# Side-chain replacements in an antibody against an FHA domain

The target was an FHA domain-containing protein from a Chloroflexota bacterium, possibly just one domain of it. The site combined a largely hydrophobic patch of strands with neighbouring loops bearing charged residues. The binder was an antibody Fv, with VH and VL each numbered sequentially. Every structure and outcome here reflects a computer prediction of the interface rather than a laboratory measurement.

Target sequence: MVRLSECGLPLENAPAFEAPDLAPPKLAVNDRTLQIPLQVELVIGRADPAREWMPDIDLLPFGGTSAAGVSRRHARLVWYGHWQIEDLDSANGTLLDRQRIEPHKPHDLKPGAIIQIGKLYLVYYG

Starting Fv: VH: QVQLVESGGGLIQPGGSLRLSCAASGFTSDDIMFSWVRQAPGKGLEWVSVIYLDTFPYYADSVKGRFTISRDNSKNTLYLQMNSLRAEDTAVYYCARFSLAHLNLDYWGQGTLVTVSS VL: QSALTQPPSASGSPGQSVTISCTGTSSNLLGYGPLSWYQQHPGKAPKLMIYEVSNRPSGVPDRFSGSKSGNTASLTVSGLQAEDEADYYCSSGPGSGSLGVFGGGTKLTVL

The two are predicted to dock like this:
Amino acid sequence: MVRLSECGLPLENAPAFEAPDLAPPKLAVNDRTLQIPLQVELVIGRADPAREWMPDIDLLPFGGTSAAGVSRRHARLVWYGHWQIEDLDSANGTLLDRQRIEPHKPHDLKPGAIIQIGKLYLVYYG
Amino acid sequence: QVQLVESGGGLIQPGGSLRLSCAASGFTSDDIMFSWVRQAPGKGLEWVSVIYLDTFPYYADSVKGRFTISRDNSKNTLYLQMNSLRAEDTAVYYCARFSLAHLNLDYWGQGTLVTVSS
Amino acid sequence: QSALTQPPSASGSPGQSVTISCTGTSSNLLGYGPLSWYQQHPGKAPKLMIYEVSNRPSGVPDRFSGSKSGNTASLTVSGLQAEDEADYYCSSGPGSGSLGVFGGGTKLTVL
Repeated sequence: MVRLSECGLPLENAPAFEAPDLAPPKLAVNDRTLQIPLQVELVIGRADPAREWMPDIDLLPFGGTSAAGVSRRHARLVWYGHWQIEDLDSANGTLLDRQRIEPHKPHDLKPGAIIQIGKLYLVYYG
Repeated sequence: QVQLVESGGGLIQPGGSLRLSCAASGFTSDDIMFSWVRQAPGKGLEWVSVIYLDTFPYYADSVKGRFTISRDNSKNTLYLQMNSLRAEDTAVYYCARFSLAHLNLDYWGQGTLVTVSS
Repeated sequence: QSALTQPPSASGSPGQSVTISCTGTSSNLLGYGPLSWYQQHPGKAPKLMIYEVSNRPSGVPDRFSGSKSGNTASLTVSGLQAEDEADYYCSSGPGSGSLGVFGGGTKLTVL
């Protein structure tokens, strides 16, 4: 269980934000598994150091550049007892199992799902 | 250097069982998708099974319930357990790696022949 | 029947160009997804020739090219050589909850 203030500091007196079954999503890109923080919301995109921007899941090290069609805030994963993916109105869209998903609409992730973000493919496997 | 070597093929009667092995070298524990592909004599290629790491197997409808794909990371080996074999399962069986980076089968073994005949 | 349809044969003389088509039975199969081409000589394992519609792996000659228009992908072999005589398969790889598919194959004959 993780409790955070708006600035990311732990809140000792806040009502518990319970996520009892929360586990990091298991993702791979470029045949590599990702190290993913334990959070209920994870932004996927490319880092932009000039703007001091870092997504929770940074695709830049895997070739996820602007030229590869990856937005700074491309998609997000959100926990609602299971993982969902949502396109954040990215420049090139997000494909889930070869279907472009509607921006700002959550879609369930099933194990084995292939997510296309620009020229990169991710697999969700649990 | 990536290599895949299949073994375990042979002649078997209908209703029999065989286990195919695919010894993998040059892969890391992070390589995530492997496949079995078969080819009946004189025919085209057919996907048989895929496994994501060691967790999420998928099968062709023609083999569901009879074939089981698995992976032993300690031996760096991929398996295909084939039960209740039928004449139409006669084929060369290839193991292959599916590259998520490029969505292709970039490394193939040499294949192993399975013949199902009375 | 494969969901990817190829002509069963194609032919050309040395130095000519030959195009092999691969047509999906669903626009979602080719309209949004990548496609690969494999070459197979008799008695040998398939070899990847084209991936993501039009890219060549290292070591594949540039006389092999791929393209897509609508629901049809094409493999073009220019400057045809004797060693190009082989079977050619298009394929759409596996996805969530489903296996990929191979086309039925095209036997390319060099005359």

In the starting model, VH Tyr52, Leu53, Phe56, Leu100 and Leu103 covered a surface including target Ala28, Pro111, Tyr121, Val123 and Tyr125. VH Leu100 also formed a backbone hydrogen bond to target Asp31, while CDR-L3 hydrogen-bonded to target Asp97 and Arg98. This design was the first lead.

## 1. VH Y52K and VL S96L

Following VH Y52K and VL S96L, predicted binding to the target was reduced. VH Tyr52 had rested against target Gly112 and Val123, and the backbone of VL Ser96 had hydrogen-bonded to target Asp97. The variant could not be placed reliably. Lysine may have suited that nonpolar surface poorly, but either replacement could have been responsible.

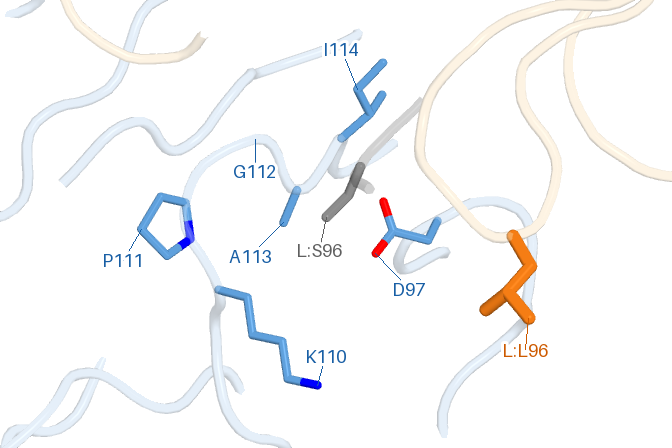
VL S96L near target Asp97, Pro111 and Ile114, overlaid on the earlier design's pose, with the old side chain gray, the new one orange and target residues blue. Here and below, any dashes link polar atoms that lie close in one sampled model; the description keeps to bonds found in a majority of the models.

## 2. VH I32K and VL S96H

With VH I32K and VL S96H, the Fv was predicted to bind more loosely. VH Ile32, in CDR-H1, had only grazed target Ala28 and Asp31. Although lysine can pair with aspartate, no dependable pose emerged to support such a pairing, and the loss could not be divided between the replacements.

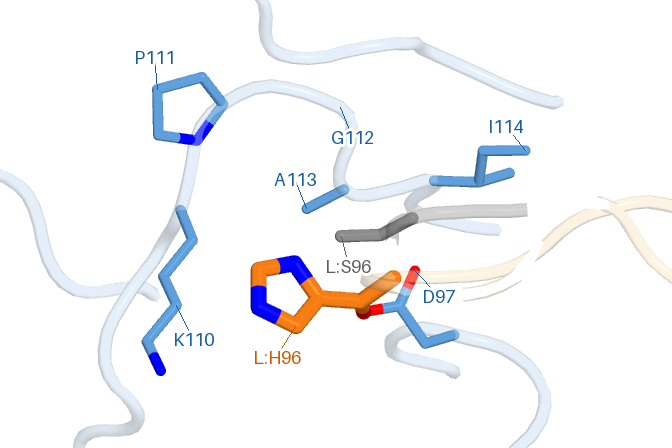
VL S96H beside target Asp97 and the stretch from Lys110 to Ile114.

## 3. VL G33L

With VL G33L applied, binding was expected to be reduced. VL Gly33, in CDR-L1, had lain just within reach of target Arg98, and the variant's position was uncertain. Glycine takes little room and permits unusual backbone angles, so leucine may have crowded or strained the loop.

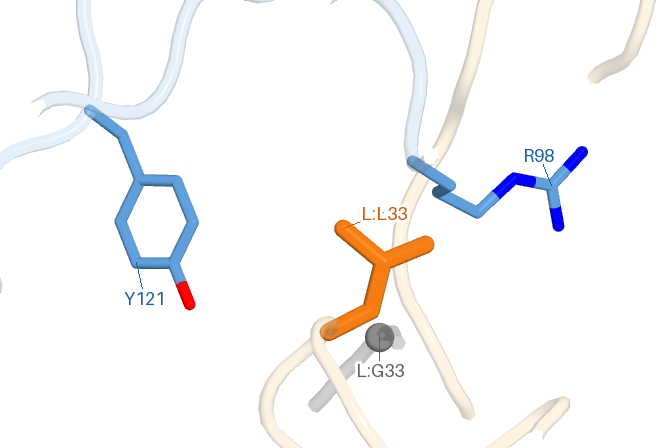
VL G33L with target Arg98 and Tyr121.

## 4. VL Y32L

The modelled interaction between the target and the VL Y32L variant was essentially unaffected. VL Tyr32 had packed against target Leu95. Leucine's contacts could not be established with confidence, but the outcome suggested that the aromatic ring was dispensable. The starting design remained the current lead.

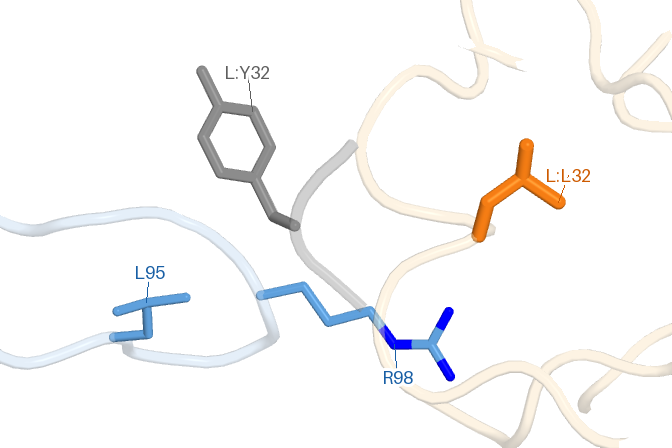
VL Y32L near target Leu95 and Arg98, overlaid on the earlier design's pose.

## 5. VL S96H

Following VL S96H alone, predicted binding was reduced, and no reliable pose was found. The bond from VL Ser96 to target Asp97 had used the binder's backbone, which histidine also possesses. The larger side chain may therefore have acted indirectly, by displacing CDR-L3.

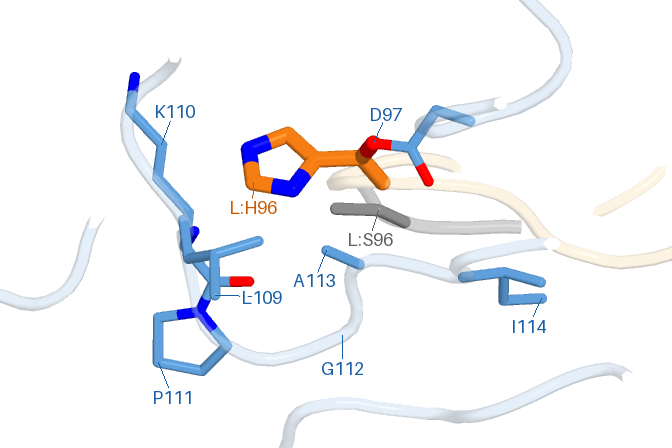
VL S96H with target Asp97, Leu109, Pro111 and Ile114.

## 6. VH Y52R and VL S96Y

The Fv carrying VH Y52R and VL S96Y was predicted to bind more loosely, and its placement was unresolved. As in variant 1, a cation replaced the ring facing target Val123 while VL position 96 grew beside target Asp97. Leucine, histidine and tyrosine there had all accompanied losses, consistent with limited room, although only histidine was tested alone.

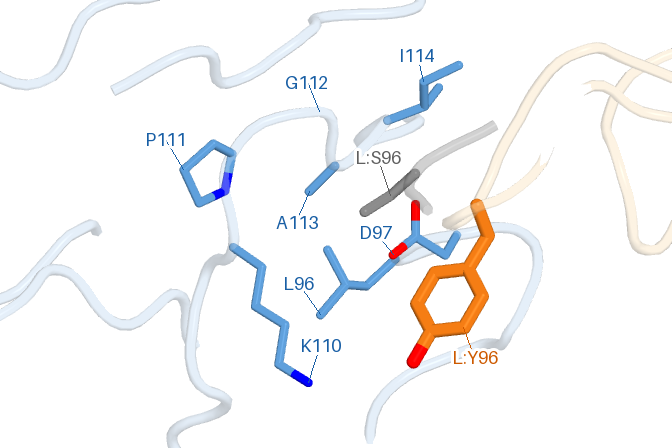
VL S96Y near target Leu96, Asp97 and Ile114, overlaid on the earlier design's pose.

## 7. VH L53A and VL Y32D

With VH L53A and VL Y32D applied, predicted binding was enhanced. VH Leu53 had leaned on target Tyr125, whereas alanine made no consistent contact. VL Asp32 still packed against target Leu95, and VH Asp31 gained a hydrogen bond to target Thr33.

Smaller side chains may have let the Fv settle differently, and nearby target Arg98 and Arg100 might have favored an acid, though no salt bridge was seen. Neither replacement could be credited alone. Both were carried forward in the new lead.

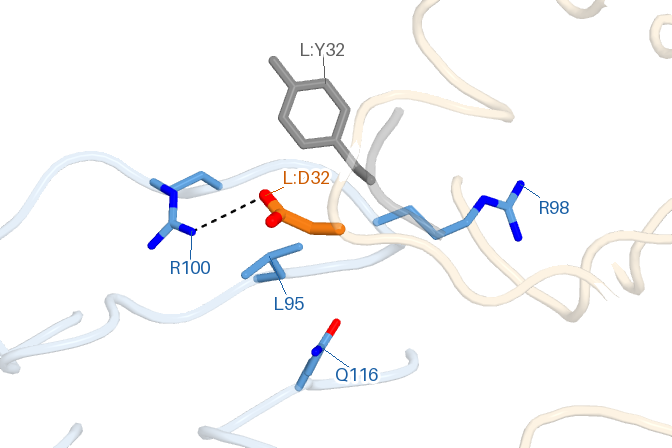
VL Y32D with target Leu95, Arg98, Arg100 and Gln116.

## 8. VL P94V

The predicted interaction between the target and the VL P94V variant suffered. VL Pro94 had only brushed target Arg98 and Ile114, and the variant lacked a trustworthy pose. Such light contact hardly explained the loss; proline's rigid ring may instead have shaped CDR-L3 for hydrogen bonding.

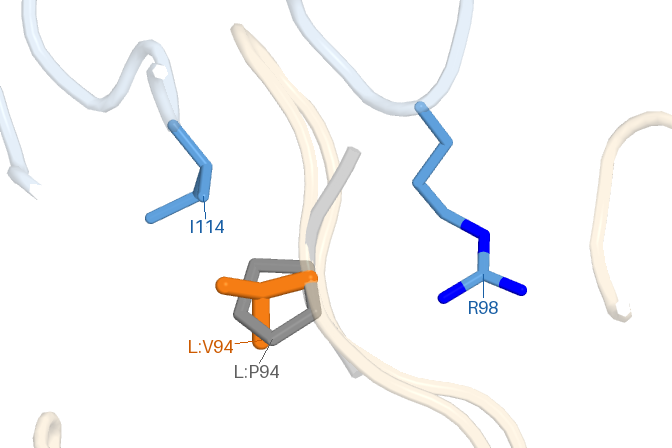
VL P94V with target Arg98 and Ile114.

## 9. VH M33H

Following VH M33H, predicted binding was greatly enhanced. VH Met33, in CDR-H1, had made only marginal contact with target Val123. Histidine hydrogen-bonded to the backbone of target Asn30 and packed against target Asp31. Its compact, polar ring probably suited this loop better than a flexible, nonpolar methionine.

The surroundings shifted too. VH Ile32 now packed against target Arg32, VH Ala101 against target Asn30, and VH Leu100 against target Leu122 while leaving Ala28. VH Asp31 lost its bond to target Thr33, and VH Tyr58 lost contact with target Gly112. This variant became the current lead.

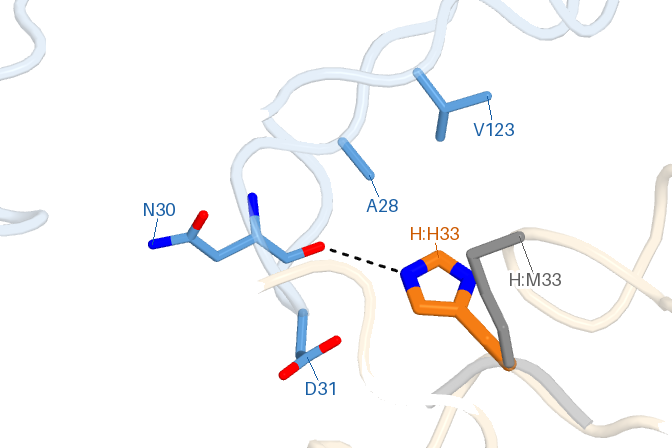
VH M33H with target Ala28, Asn30, Asp31 and Val123.

## 10. VH F56L and VH L100I

With VH F56L and VH L100I, the Fv was predicted to bind far more loosely. VH Leu56 kept target Pro111 and Tyr125 but lost Gly112. VH Ile100 retained the backbone bond to target Asp31 and contact with Tyr121 and Val123, but exchanged Asn30 and Leu122 for Ala28.

VH His33 lost its bond to target Asn30, and VH Ile32 left target Asp31 and Arg32. New hydrogen bonds from VH Asp31 and Tyr58 to the target backbone did not compensate. Both replacements were hydrophobic, suggesting that shape mattered.

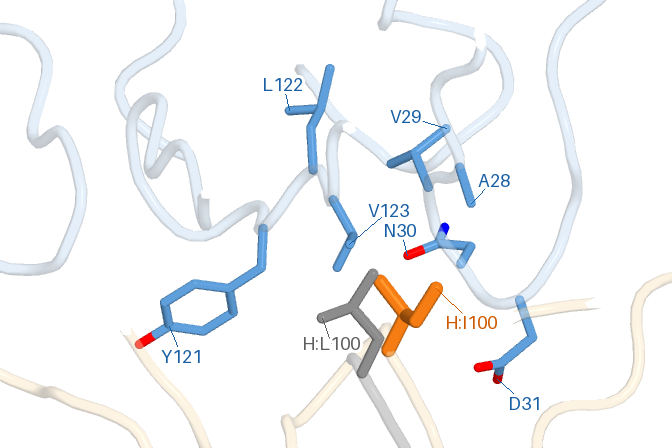
VH L100I with target Ala28 to Asp31 and Tyr121 to Val123.

## 11. VH Y52W and VH F56M

With VH Y52W and VH F56M applied, binding was expected to be sharply reduced. VH Trp52 kept target Val123 and reached Tyr125. VH Met56 only skimmed target Tyr125, giving up phenylalanine's contacts with Pro111 and Gly112.

VH Asp31 engaged the target loop from Asp31 to Thr33, while VH Ile32 lost its packing there and VH His33 lost its hydrogen bond. As in variant 10, changes elsewhere had apparently shifted CDR-H1 out of a favorable position.

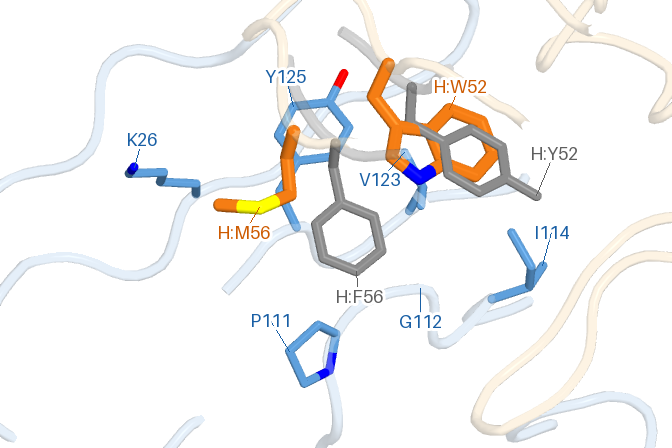
VH Y52W and F56M with target Pro111, Gly112, Val123 and Tyr125.

## 12. VH D31S and VH D54E

The modelled interaction between the target and the variant with VH D31S and VH D54E benefited. Neither position touched the target consistently, before or after. Elsewhere, VH Tyr52 gained packing against target Ile114, and VH Ser99 formed a hydrogen bond to target Asp31.

Removing a negative charge from CDR-H1 might have eased the approach to target Asp31, but the contacts did not establish a cause or separate the replacements. Both entered the new lead.

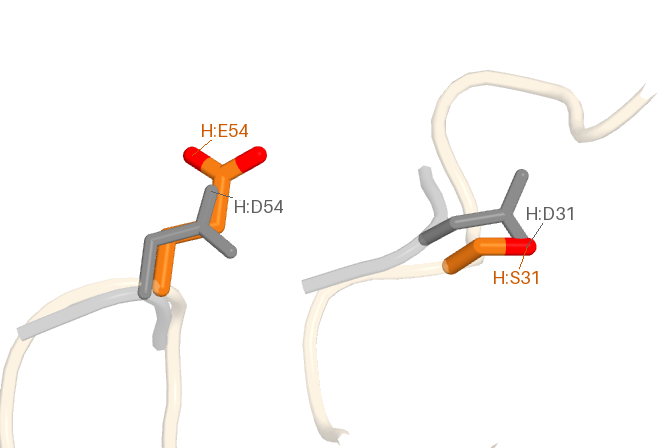
VH D31S and D54E, with no target residue close enough to be drawn.

## 13. VH Y52P and VH L103Q

Following VH Y52P and VH L103Q, predicted binding was greatly reduced, with no dependable pose. VH Tyr52 had covered target Ile114 and Val123, and VH Leu103 had rested on target Tyr121. Proline removed the aromatic surface and restricted the backbone, while glutamine brought a polar group to a hydrophobic contact. Either could have been costly.

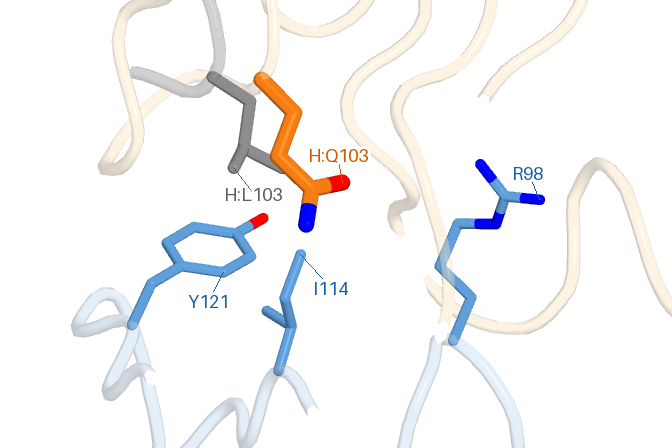
VH L103Q with target Arg98, Ile114 and Tyr121.

## 14. VH L100F and VL G97T

The Fv bearing VH L100F and VL G97T was predicted to bind much more loosely and could not be positioned confidently. VH Leu100 had nestled among target Asn30, Tyr121, Leu122 and Val123, where phenylalanine may have fitted poorly. VL Gly97 had scarcely met target Asp97, but threonine could have constrained CDR-L3.

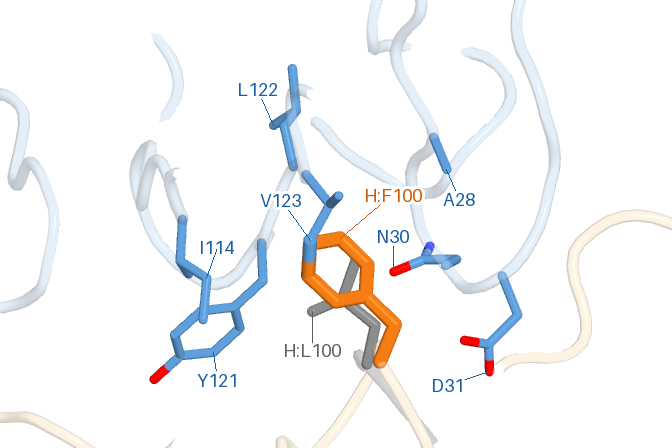
VH L100F with target Asn30, Asp31 and Tyr121 to Val123.

## 15. VH A101I and VH L103P

With VH A101I and VH L103P applied, predicted binding was strongly reduced. VH Ile101 added target Asp31 to alanine's contact with Asn30, and VH Pro103 still touched target Tyr121. VH Tyr58 gained a hydrogen bond and packing with target Pro111, and VL Ser96 regained its backbone bond to target Asp97.

However, VH Ile32 lost target Arg32, and VH His33 no longer packed against target Asp31. Added bulk or stiffness in CDR-H3 may have disturbed CDR-H1.

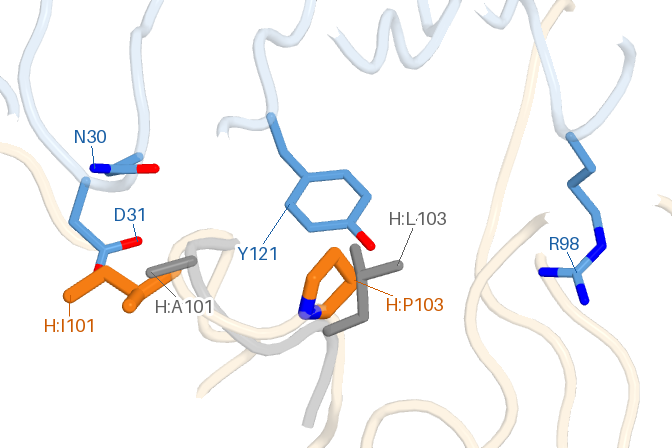
VH A101I and L103P with target Asn30, Asp31, Arg98 and Tyr121.

## The resulting design

Variant 12 was the best overall, carrying VH D31S, M33H, L53A and D54E with VL Y32D. It was predicted to bind far better than the start, with a confidently modelled interface in which VH Ala53 now touched target Tyr125.

Final Fv: VH: QVQLVESGGGLIQPGGSLRLSCAASGFTSDSIHFSWVRQAPGKGLEWVSVIYAETFPYYADSVKGRFTISRDNSKNTLYLQMNSLRAEDTAVYYCARFSLAHLNLDYWGQGTLVTVSS VL: QSALTQPPSASGSPGQSVTISCTGTSSNLLGDGPLSWYQQHPGKAPKLMIYEVSNRPSGVPDRFSGSKSGNTASLTVSGLQAEDEADYYCSSGPGSGSLGVFGGGTKLTVL

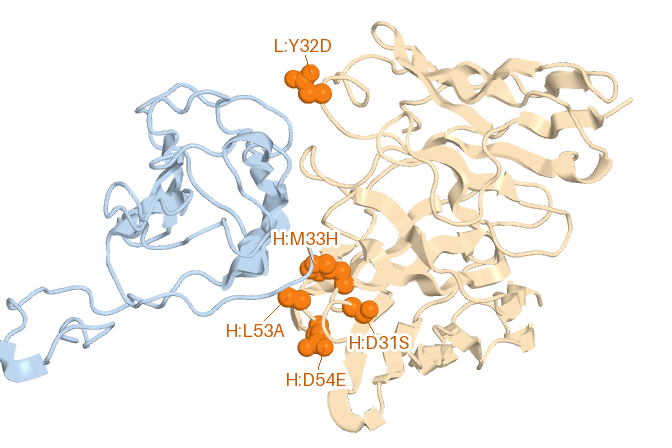
The final complex, with the target pale blue, the binder pale orange and side chains differing from the start as orange spheres.

## What the target asked of a binder

The predictions favored a close fit to the target loop from Asn30 to Arg32. The clearest evidence supported histidine at VH 33, hydrogen-bonding to the target backbone. VH Ile32 and the small Ala101 packed alongside it, while VH Ser99 and the Leu100 backbone bonded to target Asp31.

Over the strands and adjoining Pro111, the favored designs kept aromatics at VH 52 and 56 and leucines at VH 100 and 103, covering target Ile114, Tyr121 to Val123, and Tyr125. These preferences came from paired replacements and were less certain. On the light chain, VL Pro34 met target Tyr121, while VL Ser92 and the backbones of Leu29 and Gly93 held target Arg98. VL 32 needed no aromatic ring.

The predictions argued against bulk at VL Gly33 or Ser96 and against giving up VL Pro94. More tentatively, they disfavored cations at VH 52, new prolines at VH 52 or 103, and reshaping VH Leu100. Extra contacts elsewhere did not make up for loosening the hold of CDR-H1 on the target loop.